# Engineering a nanobody against a Bacteroidales nucleotidyltransferase domain protein

The target is a nucleotidyltransferase domain-containing protein from a Bacteroidales bacterium: MNIAIQNLASDLKSRFPEICFAFLFGSSQDGEVREGADIDLAVWLEDPSKRAELIPRIIGVVEAVVPRISCDLTLLNDAGEQLAFEALTGRELFIRDEAMDHYAAWYSLTCREYEDTIAWMKKQLLYRGYEVQWDH

The starting binder is a nanobody (VHH): DVQLVESGGGVVQPGGSLRLSCVASGYSVSDAWVGWYRQAPGKEREKVAHIDIFGRTNYADSAKGRFTISRDESKNTVYLQMNSLRPEDTAAYYCRAIAPRPDGNYWGQGTLVTVSS

Residues are numbered sequentially along each chain, not by an antibody scheme. All structures and binding effects here come from computation rather than measurement.

The site is largely helical. Binder W33 in CDR1 and I98 in CDR3 share a hydrophobic patch formed by target M100, Y103, A104 and Y107. The binder's CDR2 meets the target segment from L88 to E92 and reaches across to I118, M121 and L125. Each mutant is made from the working design, the best so far, which is initially the starting binder.

1. R56K in the binder gives a far poorer predicted binder than the working design. The CDR2 arginine lies against target T89 and hydrogen-bonds to the backbone of L88, T89 and G90, whereas the mutant has no reliable modelled pose. Lysine's single amino group cannot span a backbone as arginine's broad guanidinium can, and in this setting the loop probably has too little other support. R56 stays.

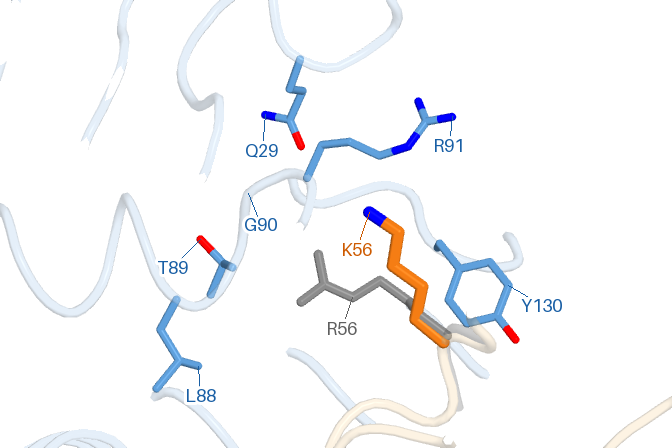
Binder R56K near target L88, T89 and G90, with the old side chain in gray, the new one in orange and target residues in blue. Dashes in these pictures mark polar contacts in a single prediction; a bond that most other predictions lack is treated as absent in the text.

2. After F54V, the binder is expected to bind far more loosely. The CDR2 phenylalanine rests on target T89, I118, M121 and L125, and with valine the binding arrangement becomes uncertain. A short, branched side chain may be unable to bridge that surface. The mutation is dropped.

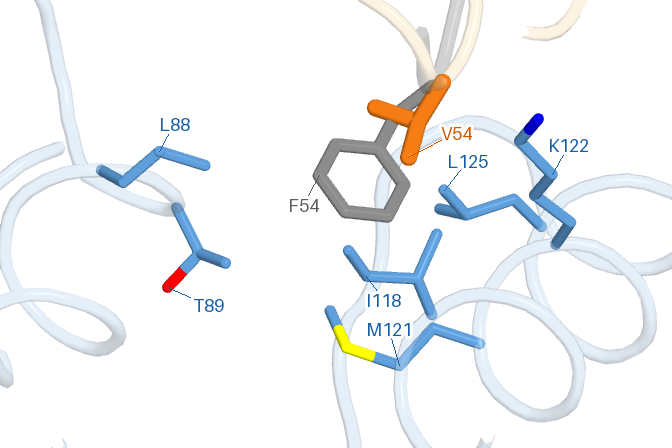
Binder F54V beside target T89, I118, M121 and L125.

3. In terms of predicted binding, I98L/P100L/P102A is neither a gain nor a loss. In CDR3, L98 keeps isoleucine's contacts with target Y103 and A104 and adds Y107, L100 replaces proline against target C111, and position 102 stays peripheral. Binder R101 gains a salt bridge to target E115, but backbone hydrogen bonds to target Y107 and S108 disappear, as does binder W33's packing against target Y103. These changes may cancel, and the set is not kept.

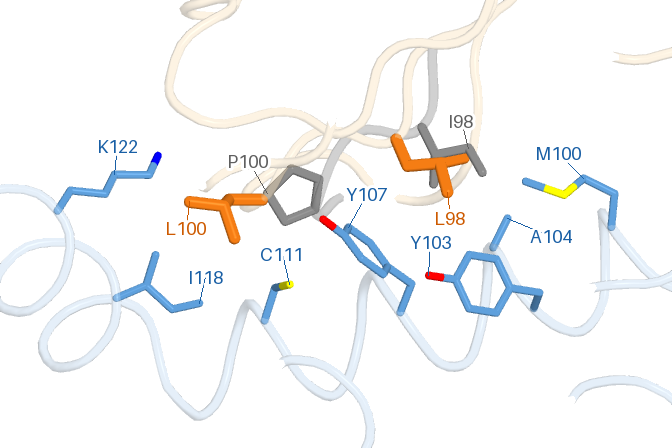
Binder I98L and P100L with target Y103, A104, Y107 and C111.

4. D31A/D52N/I53V yields a poorer predicted binder than the working design. Beforehand, D31 in CDR1 forms a salt bridge with target K122. In CDR2, D52 grazes target Y107, while I53 lies against target Y107 and I118 and makes a backbone hydrogen bond to Y107. The mutant cannot be placed with confidence and is set aside. Losing the charge or trimming the isoleucine could matter, but the effects cannot be separated.

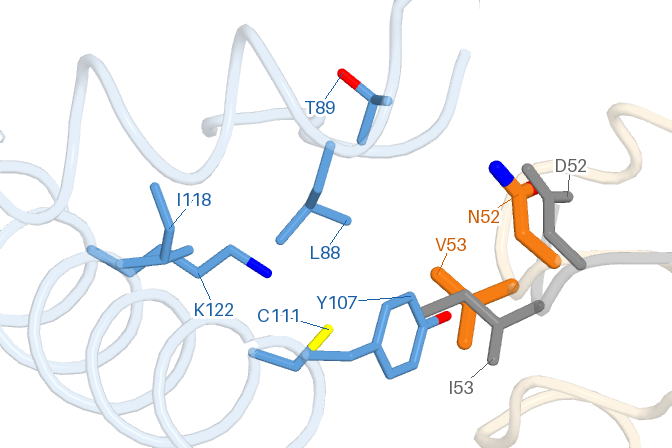
Binder I53V and D52N near target Y107 and I118.

5. After I53G/G55D/P100Q, modelled binding is much weaker, with no dependable pose. The mutations remove the binder side chain lying on target Y107 and I118, add a charge at a CDR2 position with no lasting contact, and replace the proline against target C111. Both loops may change shape, though no one mutation can be blamed. None is retained.

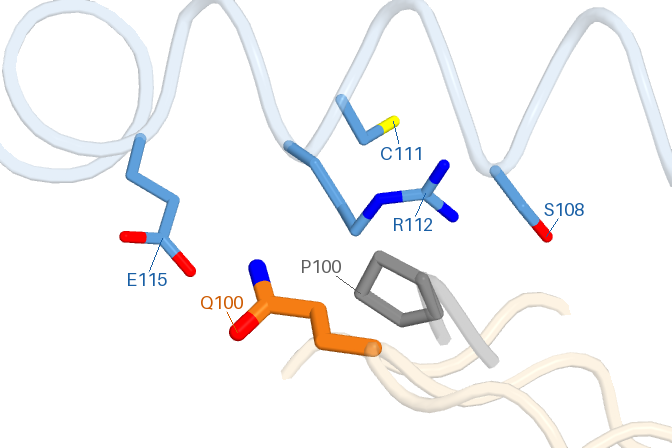
Binder P100Q with target S108, C111, R112 and E115.

6. For predicted binding, F54S is a large step backward. Serine removes the ring that spans target T89, I118, M121 and L125, and no convincing pose emerges. As with valine, the inference is that this version of CDR2 depends on the ring for support. F54 remains.

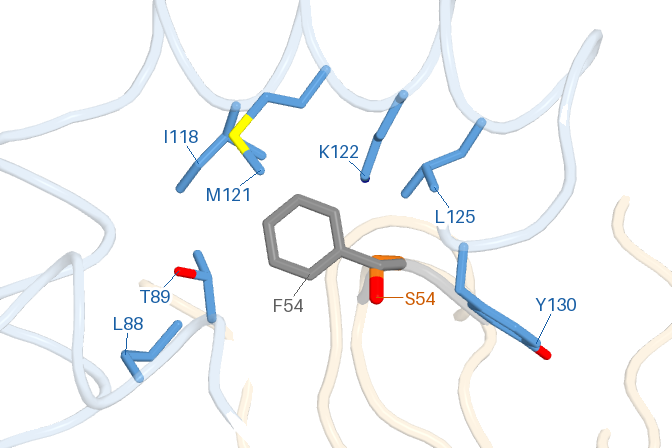
Binder F54S facing target T89, I118, M121 and L125.

7. F54Y makes a far poorer binder in the prediction. Tyrosine preserves the ring and adds only a hydroxyl, yet the mutant's position on the target is unresolved. The nonpolar surface around target I118, M121 and L125 may accommodate the longer, polar tip poorly. The starting binder is still the working design.

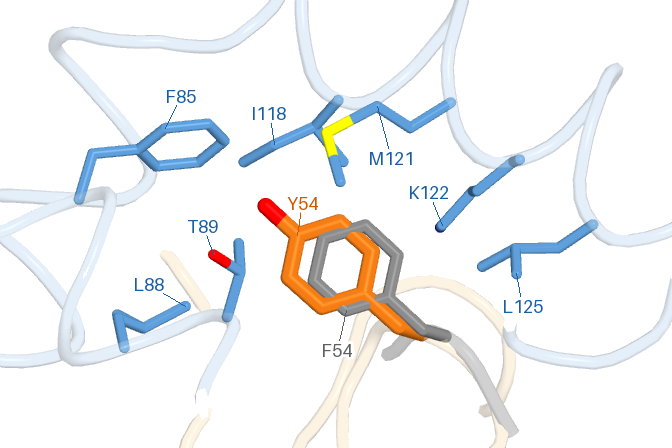
Binder F54Y among target F85, T89, I118, M121 and L125.

8. After S30P, the binder is predicted to bind about as before. This CDR1 position hydrogen-bonds to target K122 through its backbone, and proline preserves the bond, which suggests that the serine side chain contributes little. The mutation is not adopted.

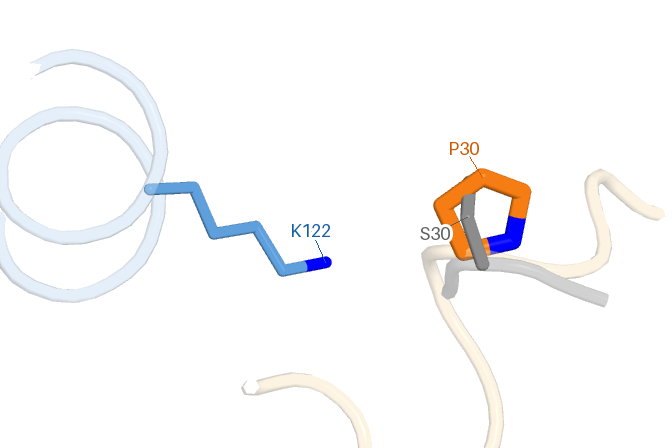
Binder S30P next to target K122.

9. In terms of computed binding, R56K/N58Y/A99T is a large improvement. In CDR2, N58 only brushes target E92, whereas Y58 lies along target R91 and E92 and hydrogen-bonds to the backbone of G90 and E92. Binder K56 keeps only the T89 bond among arginine's backbone contacts and adds one to target Q29. In CDR3, T99 preserves alanine's backbone bond to target S108. Elsewhere, binder W33 gains a hydrogen bond to target Y103, and binder I53 leaves target I118. Since R56K alone is strongly unfavorable, its companions appear to compensate, plausibly through the tyrosine, although neither is tested alone. This mutant becomes the working design.

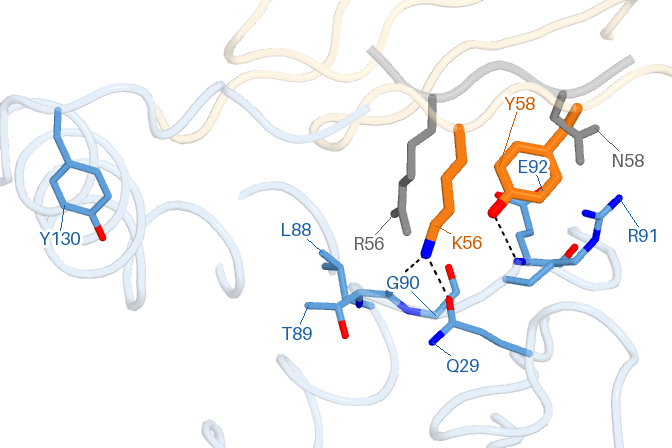
Binder R56K and N58Y with target Q29, T89, G90, R91 and E92.

10. F54S in this binder gives a better predicted binder than the working design. The phenylalanine now sits on target F85, L88 and T89, and serine trades that packing for a hydrogen bond to the T89 backbone. Binder D31 and W33 gain backbone bonds to target Y107, while binder I53 loses its own and settles against target L88. The same mutation is strongly unfavorable in mutant 6, so the intervening mutations probably free CDR2 from its dependence on the ring. S54 is carried forward.

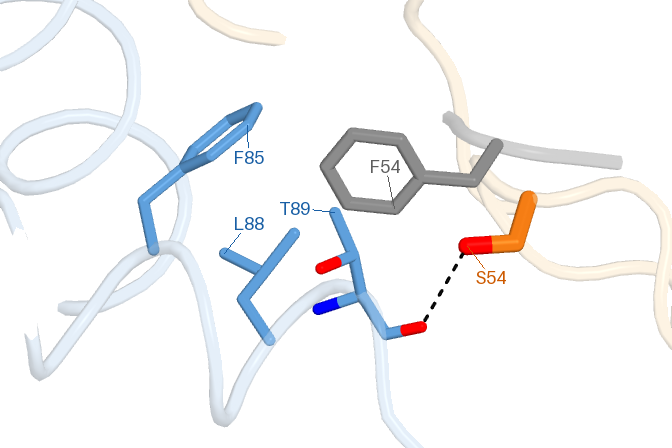
Binder F54S beside target F85, L88 and T89.

11. After A32L/S54L/Y58N, the binder is expected to bind far more loosely, and its pose shifts. In CDR1, L32 loses alanine's light touch on target Y107. Binder L54 meets target M121 instead of bonding to T89, and binder N58 touches target E92 without tyrosine's backbone bond or R91 contact. The backbone bonds from binder D31 and W33 to target Y107 also go. New contacts with target K122, E92 and I118 apparently do not make up the difference. The set is discarded, with no single cause isolated.

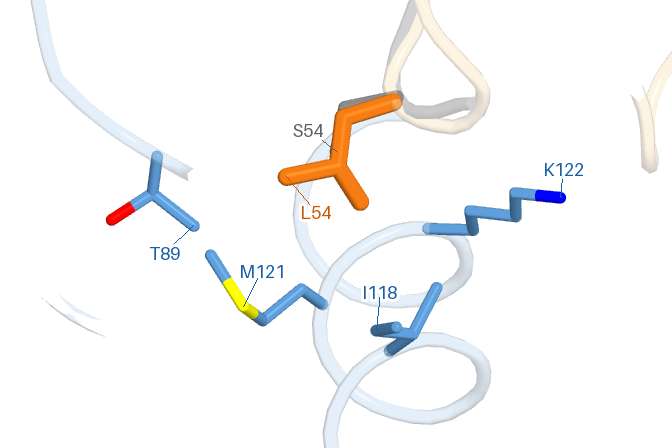
Binder S54L near target T89, I118, M121 and K122.

12. For modelled binding, W33I is a major setback. The CDR1 tryptophan covers target M100, Y103 and Y107 and makes a backbone bond to Y107, while the mutant finds no well-defined pose. Isoleucine is hydrophobic too, but probably cannot replace the broad, flat indole. W33 stays.

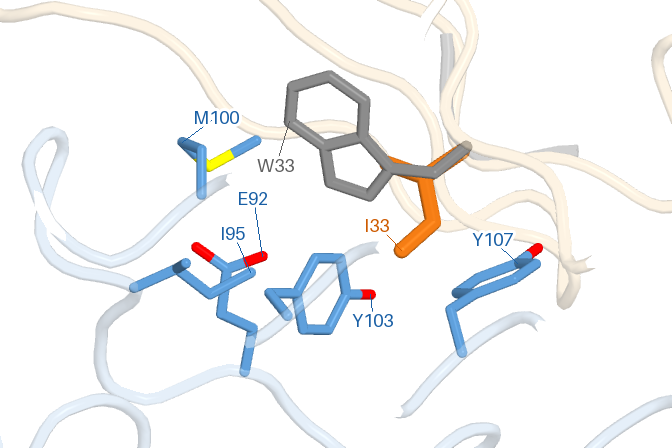
Binder W33I with target M100, Y103 and Y107.

13. I53V produces a far poorer predicted binder than the working design. The CDR2 isoleucine touches target L88, T89 and Y107, linking the two sides of the site. Valine, one carbon shorter, may fill this space less well, but without a trustworthy pose the contacts do not explain so large an effect. I53 is retained.

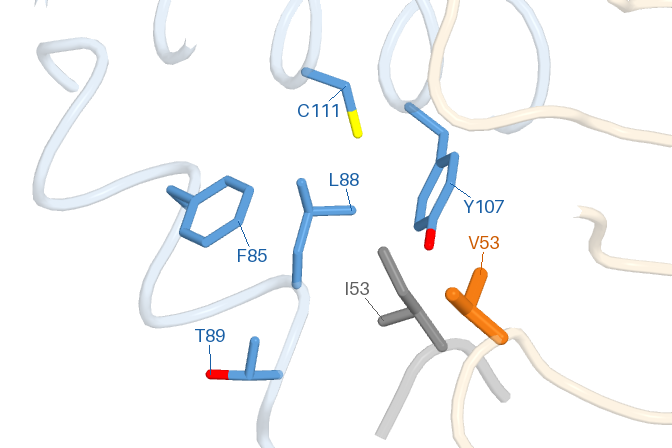
Binder I53V among target L88, T89 and Y107.

14. After S54D, predicted binding is much looser, and the mutant's placement is uncertain. Binder S54 hydrogen-bonds to the backbone of target T89. A charged aspartate cannot donate a hydrogen bond as serine can, and may be poorly tolerated near backbone carbonyls. The working design is unchanged.

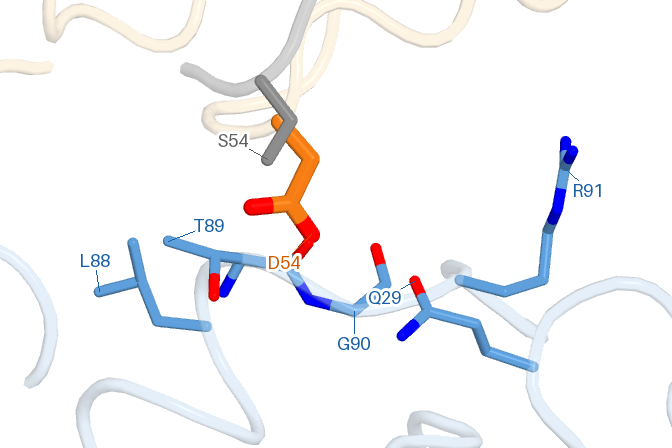
Binder S54D near target L88, T89 and G90.

15. In terms of predicted binding, N105L is an improvement over the working design. The CDR3 asparagine hydrogen-bonds to target D101 and touches A104. Leucine gives up the bond and lies against both target M100 and A104, plausibly extending the hydrophobic interface. Binder I98 also reaches target M100, binder K56 meets target G90, and binder R101 bonds to the backbone of target R112. The gain comes even though binder I53 leaves target L88 and T89 and binder S54 loses its hydrogen bond. L105 is kept.

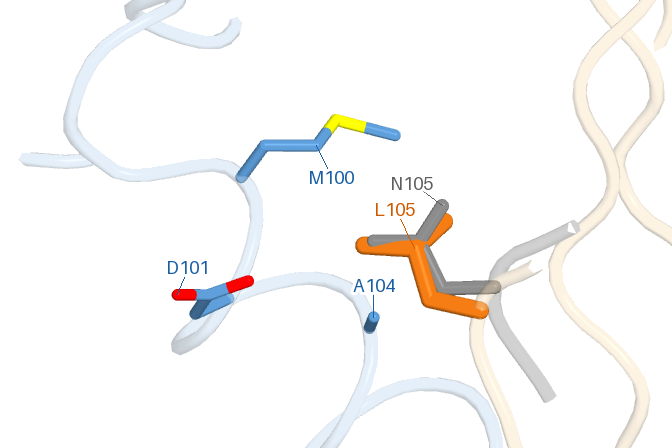
Binder N105L with target M100, D101 and A104.

The best design overall carries F54S/R56K/N58Y/A99T/N105L, has a confidently modelled interface, and is predicted to bind far better than the starting binder.

Its sequence is: DVQLVESGGGVVQPGGSLRLSCVASGYSVSDAWVGWYRQAPGKEREKVAHIDISGKTYYADSAKGRFTISRDESKNTVYLQMNSLRPEDTAAYYCRAITPRPDGLYWGQGTLVTVSS

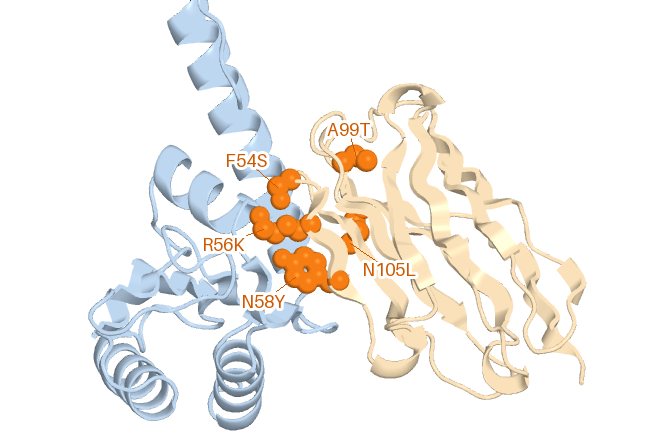
The whole final complex, with the target in pale blue, the binder in pale orange and side chains that differ from the start as orange spheres.

The predictions favor broad hydrophobic cover of target M100, Y103, A104 and Y107, supplied by a tryptophan at binder position 33 and aliphatic side chains at 98 and 105. Backbone hydrogen bonds to target Y107 and S108 accompany this core. At its edge, binder R101 pairs with target E115 and D116, and binder D103 with target R112, although neither binder residue is tested by mutation.

In CDR2, the predictions favor isoleucine at 53 and, as a set with K56 and CDR3's T99, a tyrosine at 58 lying along target R91 and E92. The choice at binder position 54 depends on that set: phenylalanine fares best without it, and a small, neutral serine with it. The predictions argue against shrinking binder W33 or I53, placing aspartate at 54, or introducing K56 on its own.